# Shaping a nanobody against a putative pterin-4-alpha-carbinolamine dehydratase

The target, a putative pterin-4-alpha-carbinolamine dehydratase from Streptomyces solincola: MGTLAADEVRHRLETMPGWVSDGAGLSKVFRSESFDMSIDFVVAVAELCVEANHHPDLHVRDKRLVTVVFRTRRYGSVTAVDFDLARRVDALFHRMNAI

The starting nanobody: QVQLVETGGGLVQAGGSLRLSCAASGNISSIDIGGWYRQAPGKQRELVAAIIRKRFISYADSVQGRFTISRDNAKNAVYLQMNSLTPEDTAVYFCNAEVFEDNEDGEPQDYWGQGTQVTVSS

This is the structural model for those sequences.
Amino acid sequence: MGTLAADEVRHRLETMPGWVSDGAGLSKVFRSESFDMSIDFVVAVAELCVEANHHPDLHVRDKRLVTVVFRTRRYGSVTAVDFDLARRVDALFHRMNAI
Amino acid sequence: QVQLVETGGGLVQAGGSLRLSCAASGNISSIDIGGWYRQAPGKQRELVAAIIRKRFISYADSVQGRFTISRDNAKNAVYLQMNSLTPEDTAVYFCNAEVFEDNEDGEPQDYWGQGTQVTVSS
Repeated sequence: MGTLAADEVRHRLETMPGWVSDGAGLSKVFRSESFDMSIDFVVAVAELCVEANHHPDLHVRDKRLVTVVFRTRRYGSVTAVDFDLARRVDALFHRMNAI
Repeated sequence: QVQLVETGGGLVQAGGSLRLSCAASGNISSIDIGGWYRQAPGKQRELVAAIIRKRFISYADSVQGRFTISRDNAKNAVYLQMNSLTPEDTAVYFCNAEVFEDNEDGEPQDYWGQGTQVTVSS
């Protein structure tokens, strides 16, 4: 439930390309093939996160760039829930681009 | 270990309908990503329909408008309603799902059912 120690955050990130953790939280930028795909991706991420009651910031820029941010609620590290959702977000994006 | 079990296949006359069901066994968590594939004799397995979460749905051109994929979150099940069947729909149909294992940040695992035969006669 609580925040993860810095060593644990570092270890988890080793298997999660493109995700970064800083003072703002856990984030990644995704590049879609079109604006329509960016919106479809945002909707899928929103559906996932609403079900989890764990709401990220979502930014669509330049039509194809989607940034997903799991902000740190407390001064400190990210949580295990942040990482669980980030892995699921990666899976959604990967499958949407393979179809 | 997760197993996917397909049901609902069989023999049907052209113009008929079938509903395929895919349920996970072994107390699986929710299925975020599901799909149906088919393989006719002498052909490669092809995607028939895919569903991601609730609203992202894709169909093969050959089944668009005739088949409907859906998902039941409460039952961890994926369905394929097949209407207006033709002999060209004859194939073994396979359920596919991606599931995260409790392997500490492991990659999602692809699971496949053993397949269910659909035969459409003239």

The site is mostly helical. The target offers acidic D40, E47, E51 and D84, basic R87, R88 and R95, and nonpolar residues including A44, L48, A91, L92, M96 and, in a loop, I99. Numbering runs sequentially along each chain and follows no antibody scheme.

However believable they look, all structures and binding outcomes here are computed rather than measured.

## 1. What do R55H and D105E do together?

In the binder, CDR2's R55 forms a salt bridge with target E47, and CDR3's D105 grazes target R12 and R87. The pair ranks about level with the start and is not kept. H55 hydrogen-bonds to and rests on target E47, while E105 makes a salt bridge with target R12 but nears the target's negative E8. Gains and losses may cancel.

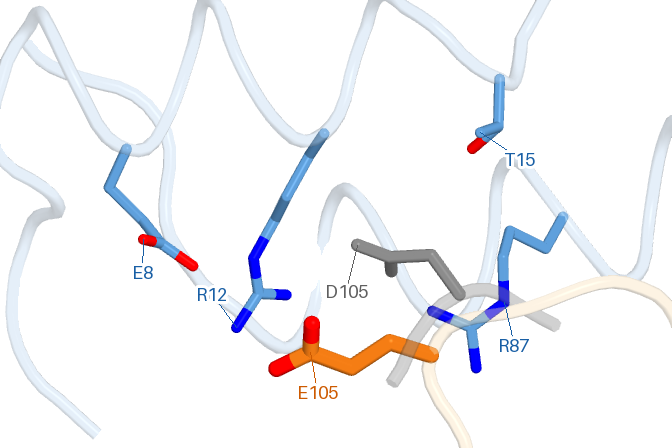
D105E with target E8, R12, T15 and R87; the old side chain is gray, the new one orange and the target's residues blue. Throughout, dashed lines are the polar contacts of just the one model drawn; a bond that most other predictions lack is treated as absent in the text.

## 2. What does a side chain bring in G106N?

G106, in the binder's CDR3, only brushes target R87. Predicted binding is essentially unchanged, so the starting design stays. N106 lies against target D84 and hydrogen-bonds to it, but binder I33, A50 and F100 each lose some packing, which may offset the new bond.

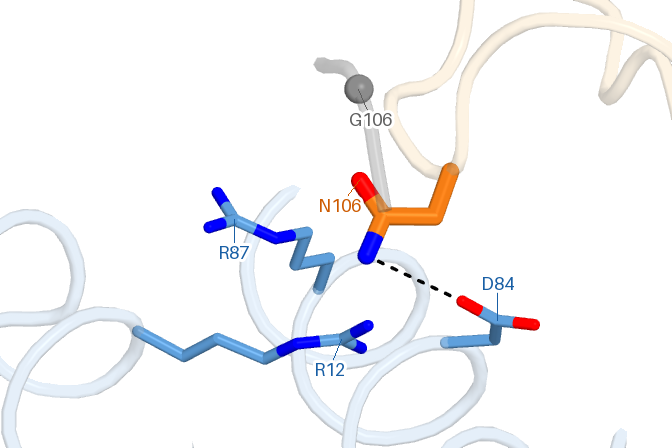
G106N near target R12, D84 and R87, with the old binder laid onto the new pose.

## 3. How does R53N fare?

The binder's R53, in CDR2, stretches across target A44, E47, L48 and L92 and forms a salt bridge with target E51, close to the target's positive R88. The mutant ranks far worse and is dropped. It has no reliable modelled position on the target, so its contacts cannot be read. Asparagine probably lacks both the reach to cover this surface and the charge to pair with the glutamate.

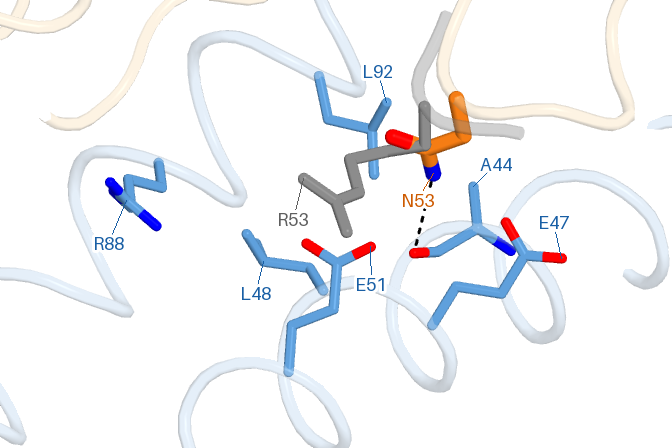
R53N with target A44, E47, L48, E51, R88 and L92.

## 4. What comes of pairing I33H with F56L?

Binder I33, in CDR1, sits against target A91, L92 and R95, and F56, in CDR2, covers target M37, D40, M96 and I99. Together the mutations are expected to hurt badly, and neither is kept. The modelled complex is too uncertain to interpret. A polar ring may suit position 33 poorly, or leucine may cover less than phenylalanine, but the two effects cannot be separated.

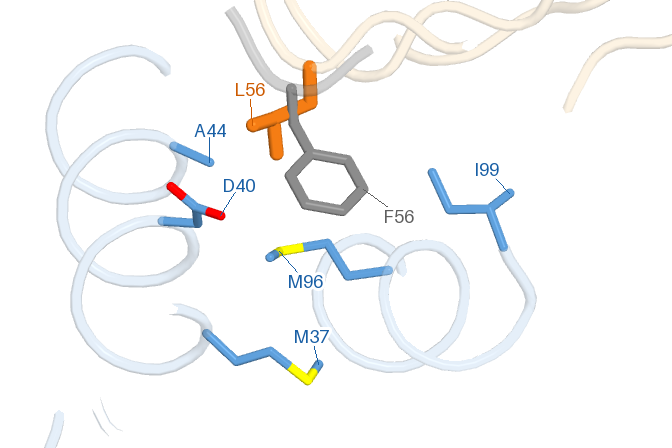
F56L among target M37, D40, A44, M96 and I99.

## 5. Does S58K matter?

S58, in the binder's CDR2, hardly reaches target I99. With lysine the nanobody is predicted to bind more tightly, and it becomes the best design so far. K58 leans on target I99 and hydrogen-bonds to its backbone, although binder A50 loses its packing there. The longer side chain seems to span a gap that serine cannot.

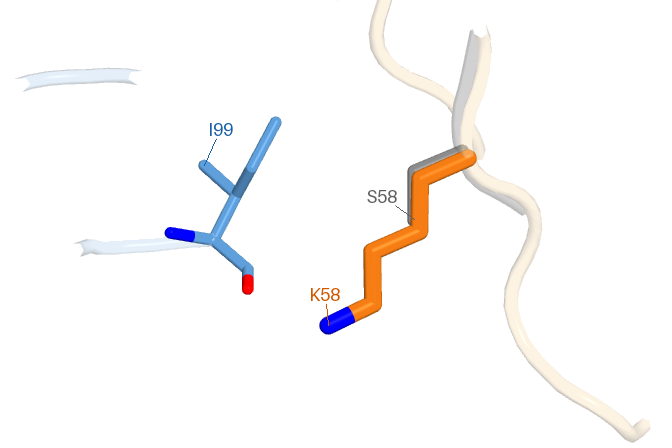
S58K beside target I99.

## 6. What happens when E98D shortens an acid?

In the best design so far, CDR3's E98 makes only glancing contact with target A91 and R95. The mutation is expected to help and is carried forward. D98 forms a salt bridge with target R95, as E98 does in the starting design, while binder R53 loses a hydrogen bond to the backbone of target E47. The shorter acid may place its charge more favorably in this setting.

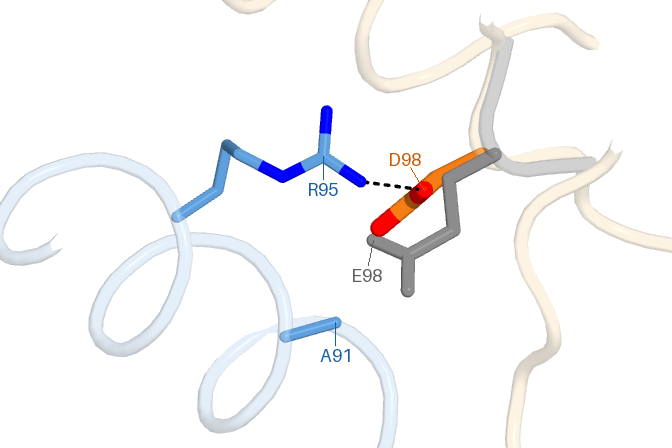
E98D with target A91 and R95.

## 7. How do I52V and E107G perform as a pair?

Binder I52, in CDR2, rests on target R95 and M96, and E107, in CDR3, skims target T15 and R87. This variant is predicted to bind more weakly and is set aside. V52 keeps only target M96, and G107 has no lasting contact. Lost packing, lost charge or a more flexible loop could be responsible, and this step alone cannot say which.

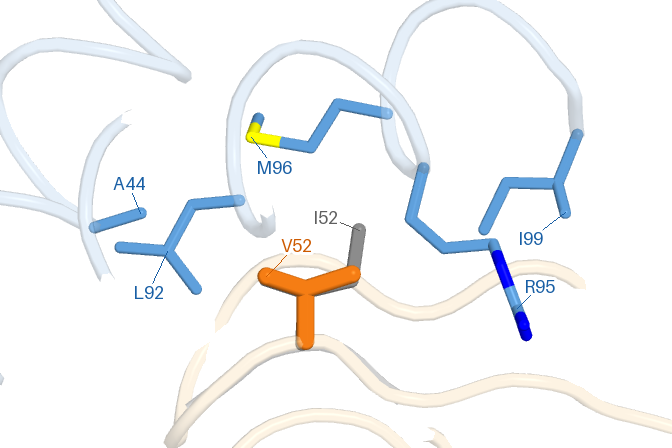
I52V with target A44, L92, R95, M96 and I99.

## 8. What is the effect of R53S?

Binder R53 still lies over target A44, E47, L48 and L92 and pairs with target E51. Serine ranks far worse, so arginine stays. S53 reaches only target A44. Nearby, binder R55 loses its salt bridge to target E47, and binder I33 comes away from target L92 and R95. Some packing appears elsewhere, but as with asparagine, a short neutral residue seems unable to replace a long charged one.

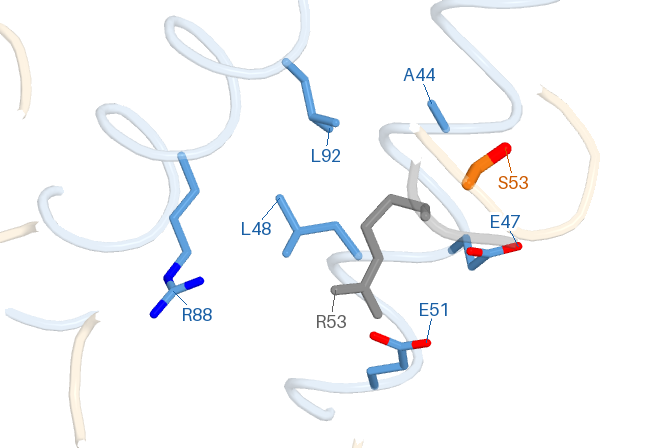
R53S with target A44, E47, L48, E51, R88 and L92.

## 9. What do the larger aromatics of F56W and F100Y change?

The binder's F56 contacts target D40, M96 and I99, and its CDR3 residue F100 lies against target R88. The double mutant is predicted to bind worse and is discarded. W56 keeps the same partners, and Y100 adds packing and a hydrogen bond with target D84. These contacts do not explain the decline, and neither mutation can be singled out.

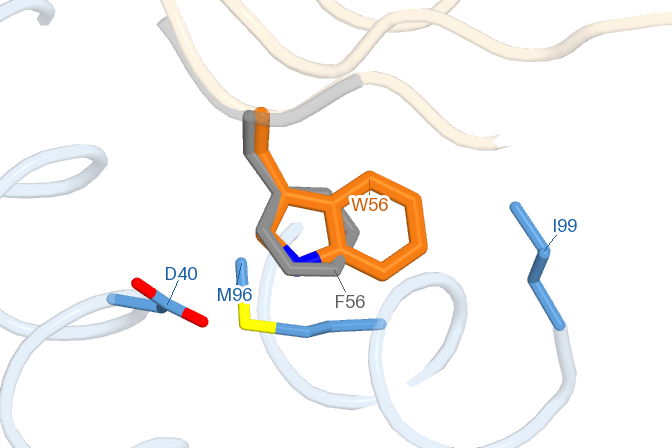
F56W against target D40, M96 and I99.

## 10. Does removing a methyl group with A50G matter?

A50, in the binder's CDR2, now only grazes target I99. The mutation is expected to hurt greatly, and alanine is retained. G50 grazes the same residue, and binder I52 even gains packing there, so the contacts offer no explanation. Glycine may loosen the strand that supports CDR2.

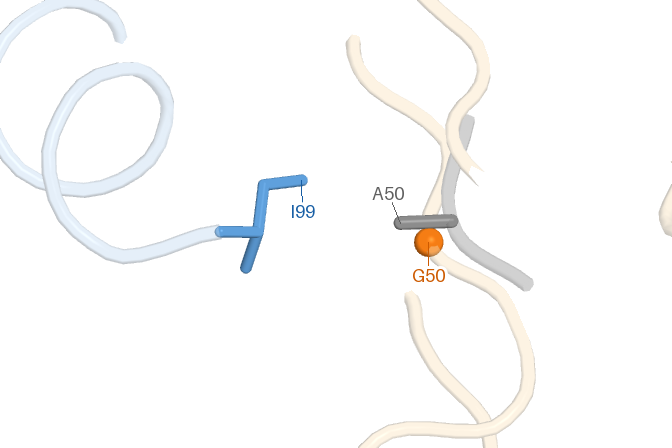
A50G next to target I99.

## 11. What does I52V do by itself?

Binder I52 sits on target R95 and M96. Valine leaves the ranking about where it is and is not adopted. V52 holds target M96 but lets go of R95, while binder P108 gains contact with target R88. This suggests that the loss in step 7 comes from E107G, alone or in combination with the valine.

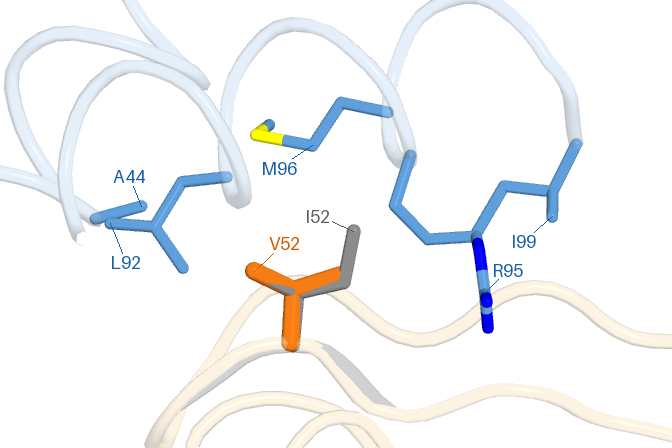
I52V near target A44, L92, R95, M96 and I99.

## 12. Where do S29Y and P108I lead?

In the binder, CDR1's S29 has no stable contact, and CDR3's P108 rests on target R87 and A91. The pair ranks better, and both mutations join the best design so far. Y29 brushes target R88 and I108 fits against target R88 and A91, while binder S30 loses its hydrogen bond to that arginine. Nonpolar contact along the arginine's side chain may help, though neither mutation is tested alone.

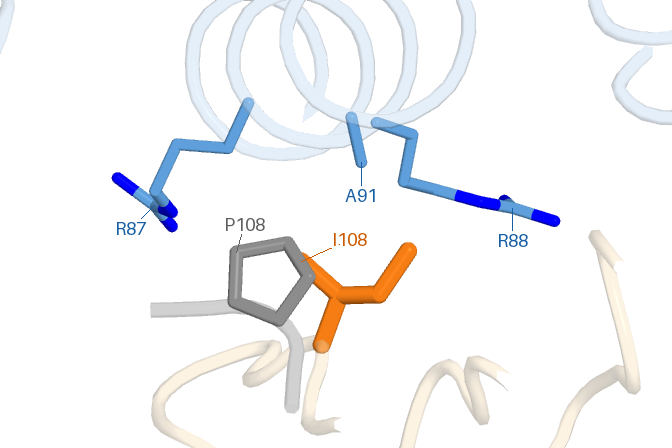
P108I with target R87, R88 and A91.

## 13. Does S30A make a difference?

S30, in the binder's CDR1, now lightly touches target E51 and R88. Alanine is predicted to bind about equally well, and serine stays. A30 keeps only the faint contact with target R88. The hydroxyl makes no hydrogen bond to the target at this stage, so there is probably little to lose.

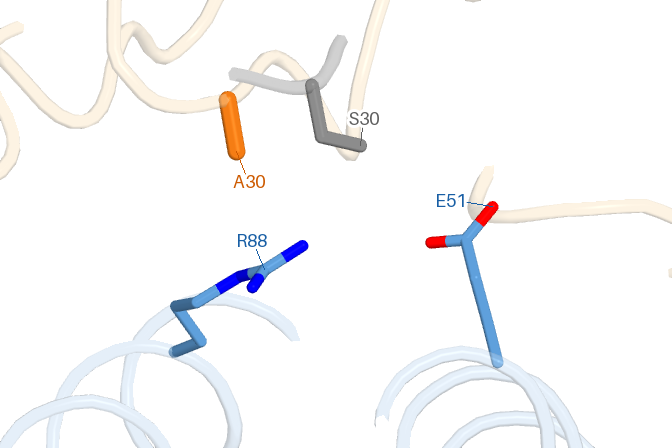
S30A near target E51 and R88.

## 14. What follows from I33A with D110E?

Binder I33 presses on target L92 and R95, and D110, in CDR3, forms a salt bridge with that same arginine. The combination is predicted to bind more tightly, and both mutations are kept. A33 only skims target R95, and E110 preserves the bridge. Binder S30 regains its hydrogen bond to target R88 and binder R55 adds a backbone hydrogen bond to target E47, while binder N96 loses its bond to target R95. A smaller residue at position 33 may let the neighboring loops settle closer.

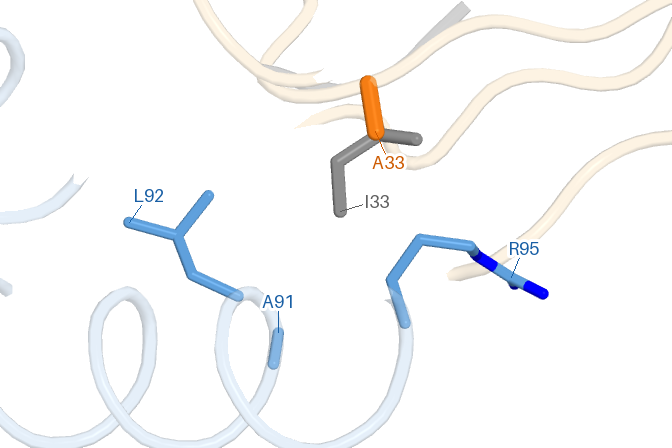
I33A with target A91, L92 and R95.

## 15. What happens when E110D restores the aspartate?

The binder's E110 is paired with target R95. Reverting it is expected neither to help nor to hurt appreciably, so glutamate remains. D110 makes only slight contact with that arginine, perhaps at little cost because binder D98 already pairs with it. This points to I33A as the likelier source of the gain in step 14.

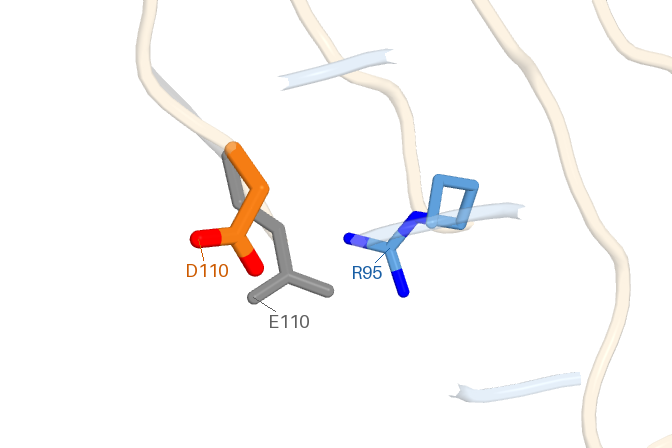
E110D beside target R95.

## 16. How does the neutral amide of D32Q compare?

D32, in the binder's CDR1, makes a salt bridge with target R88. The mutant is predicted to bind more weakly and is not kept. Q32 hydrogen-bonds to both the side chain and backbone of target R88, and lies against it and target L92. The added contacts apparently fail to make up for the lost charge pair.

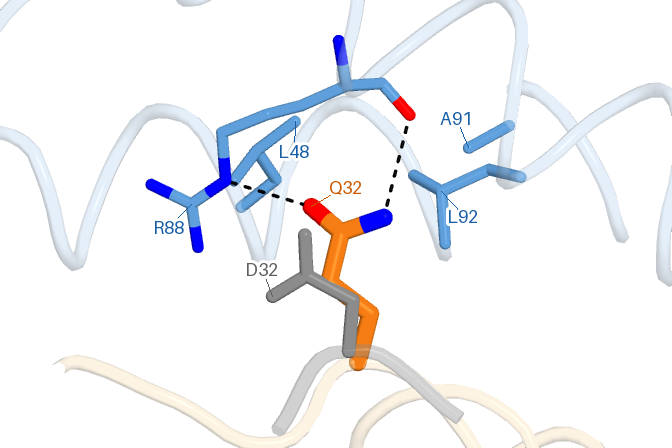
D32Q with target L48, R88, A91 and L92.

## 17. What do I28V and I52V do together?

Binder I28, in CDR1, makes no consistent contact, while I52 now touches target R95, M96 and I99. The variant ranks much the same, and both isoleucines stay. V28 remains off the interface, and V52 keeps target R95 and M96 but loses I99. As in step 11, valine seems to supply enough nonpolar surface here.

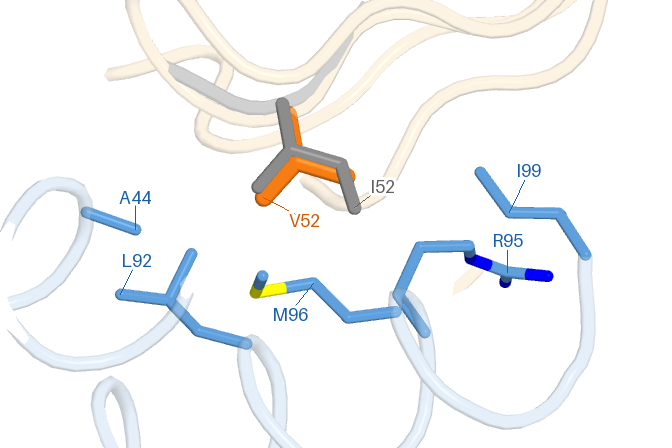
I52V among target A44, L92, R95, M96 and I99.

## Which design comes out on top?

The best overall is the design from step 14, which carries S29Y, I33A, S58K, E98D, P108I and D110E. It ranks far better than the start, and its interface is predicted with confidence.

Its sequence: QVQLVETGGGLVQAGGSLRLSCAASGNIYSIDAGGWYRQAPGKQRELVAAIIRKRFIKYADSVQGRFTISRDNAKNAVYLQMNSLTPEDTAVYFCNADVFEDNEDGEIQEYWGQGTQVTVSS

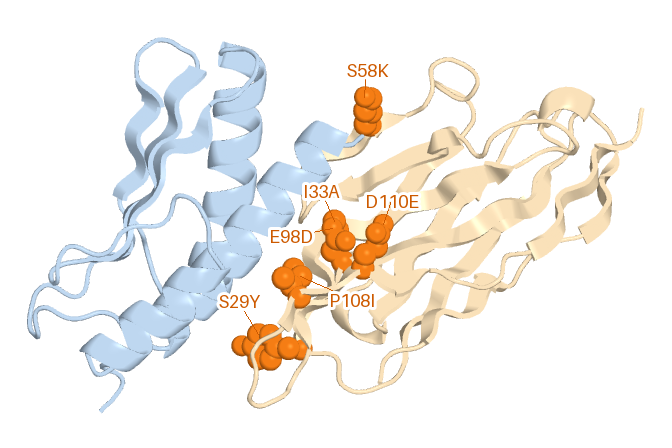
The whole final complex, with the target pale blue, the binder pale orange and the side chains that differ from the start as orange spheres.

## What does this target want from a binder?

The predictions favor matched charges around a nonpolar center. The clearest case is arginine at binder position 53, long enough to cover target A44, L48 and L92 while pairing with target E51. Aspartate is favored at binder position 32, facing target R88, and at 98, facing target R95. Either acid serves at 110.

Around target M96 and I99, the favored binder has alanine at 50, isoleucine or valine at 52, phenylalanine at 56, and lysine at 58 to reach the target's backbone. A small residue appears to suit position 33. Tyrosine at 29 and isoleucine at 108 are supported only as a pair, and the case for F56 also rests on double mutants.

The predictions argue most strongly against short neutral residues at binder position 53, glycine at 50, and I33H with F56L. They also disfavor glutamine at 32, F56W with F100Y, and probably glycine at 107. Extra hydrogen bonds alone do not ensure better predicted binding, particularly where they replace the salt bridge to target R88.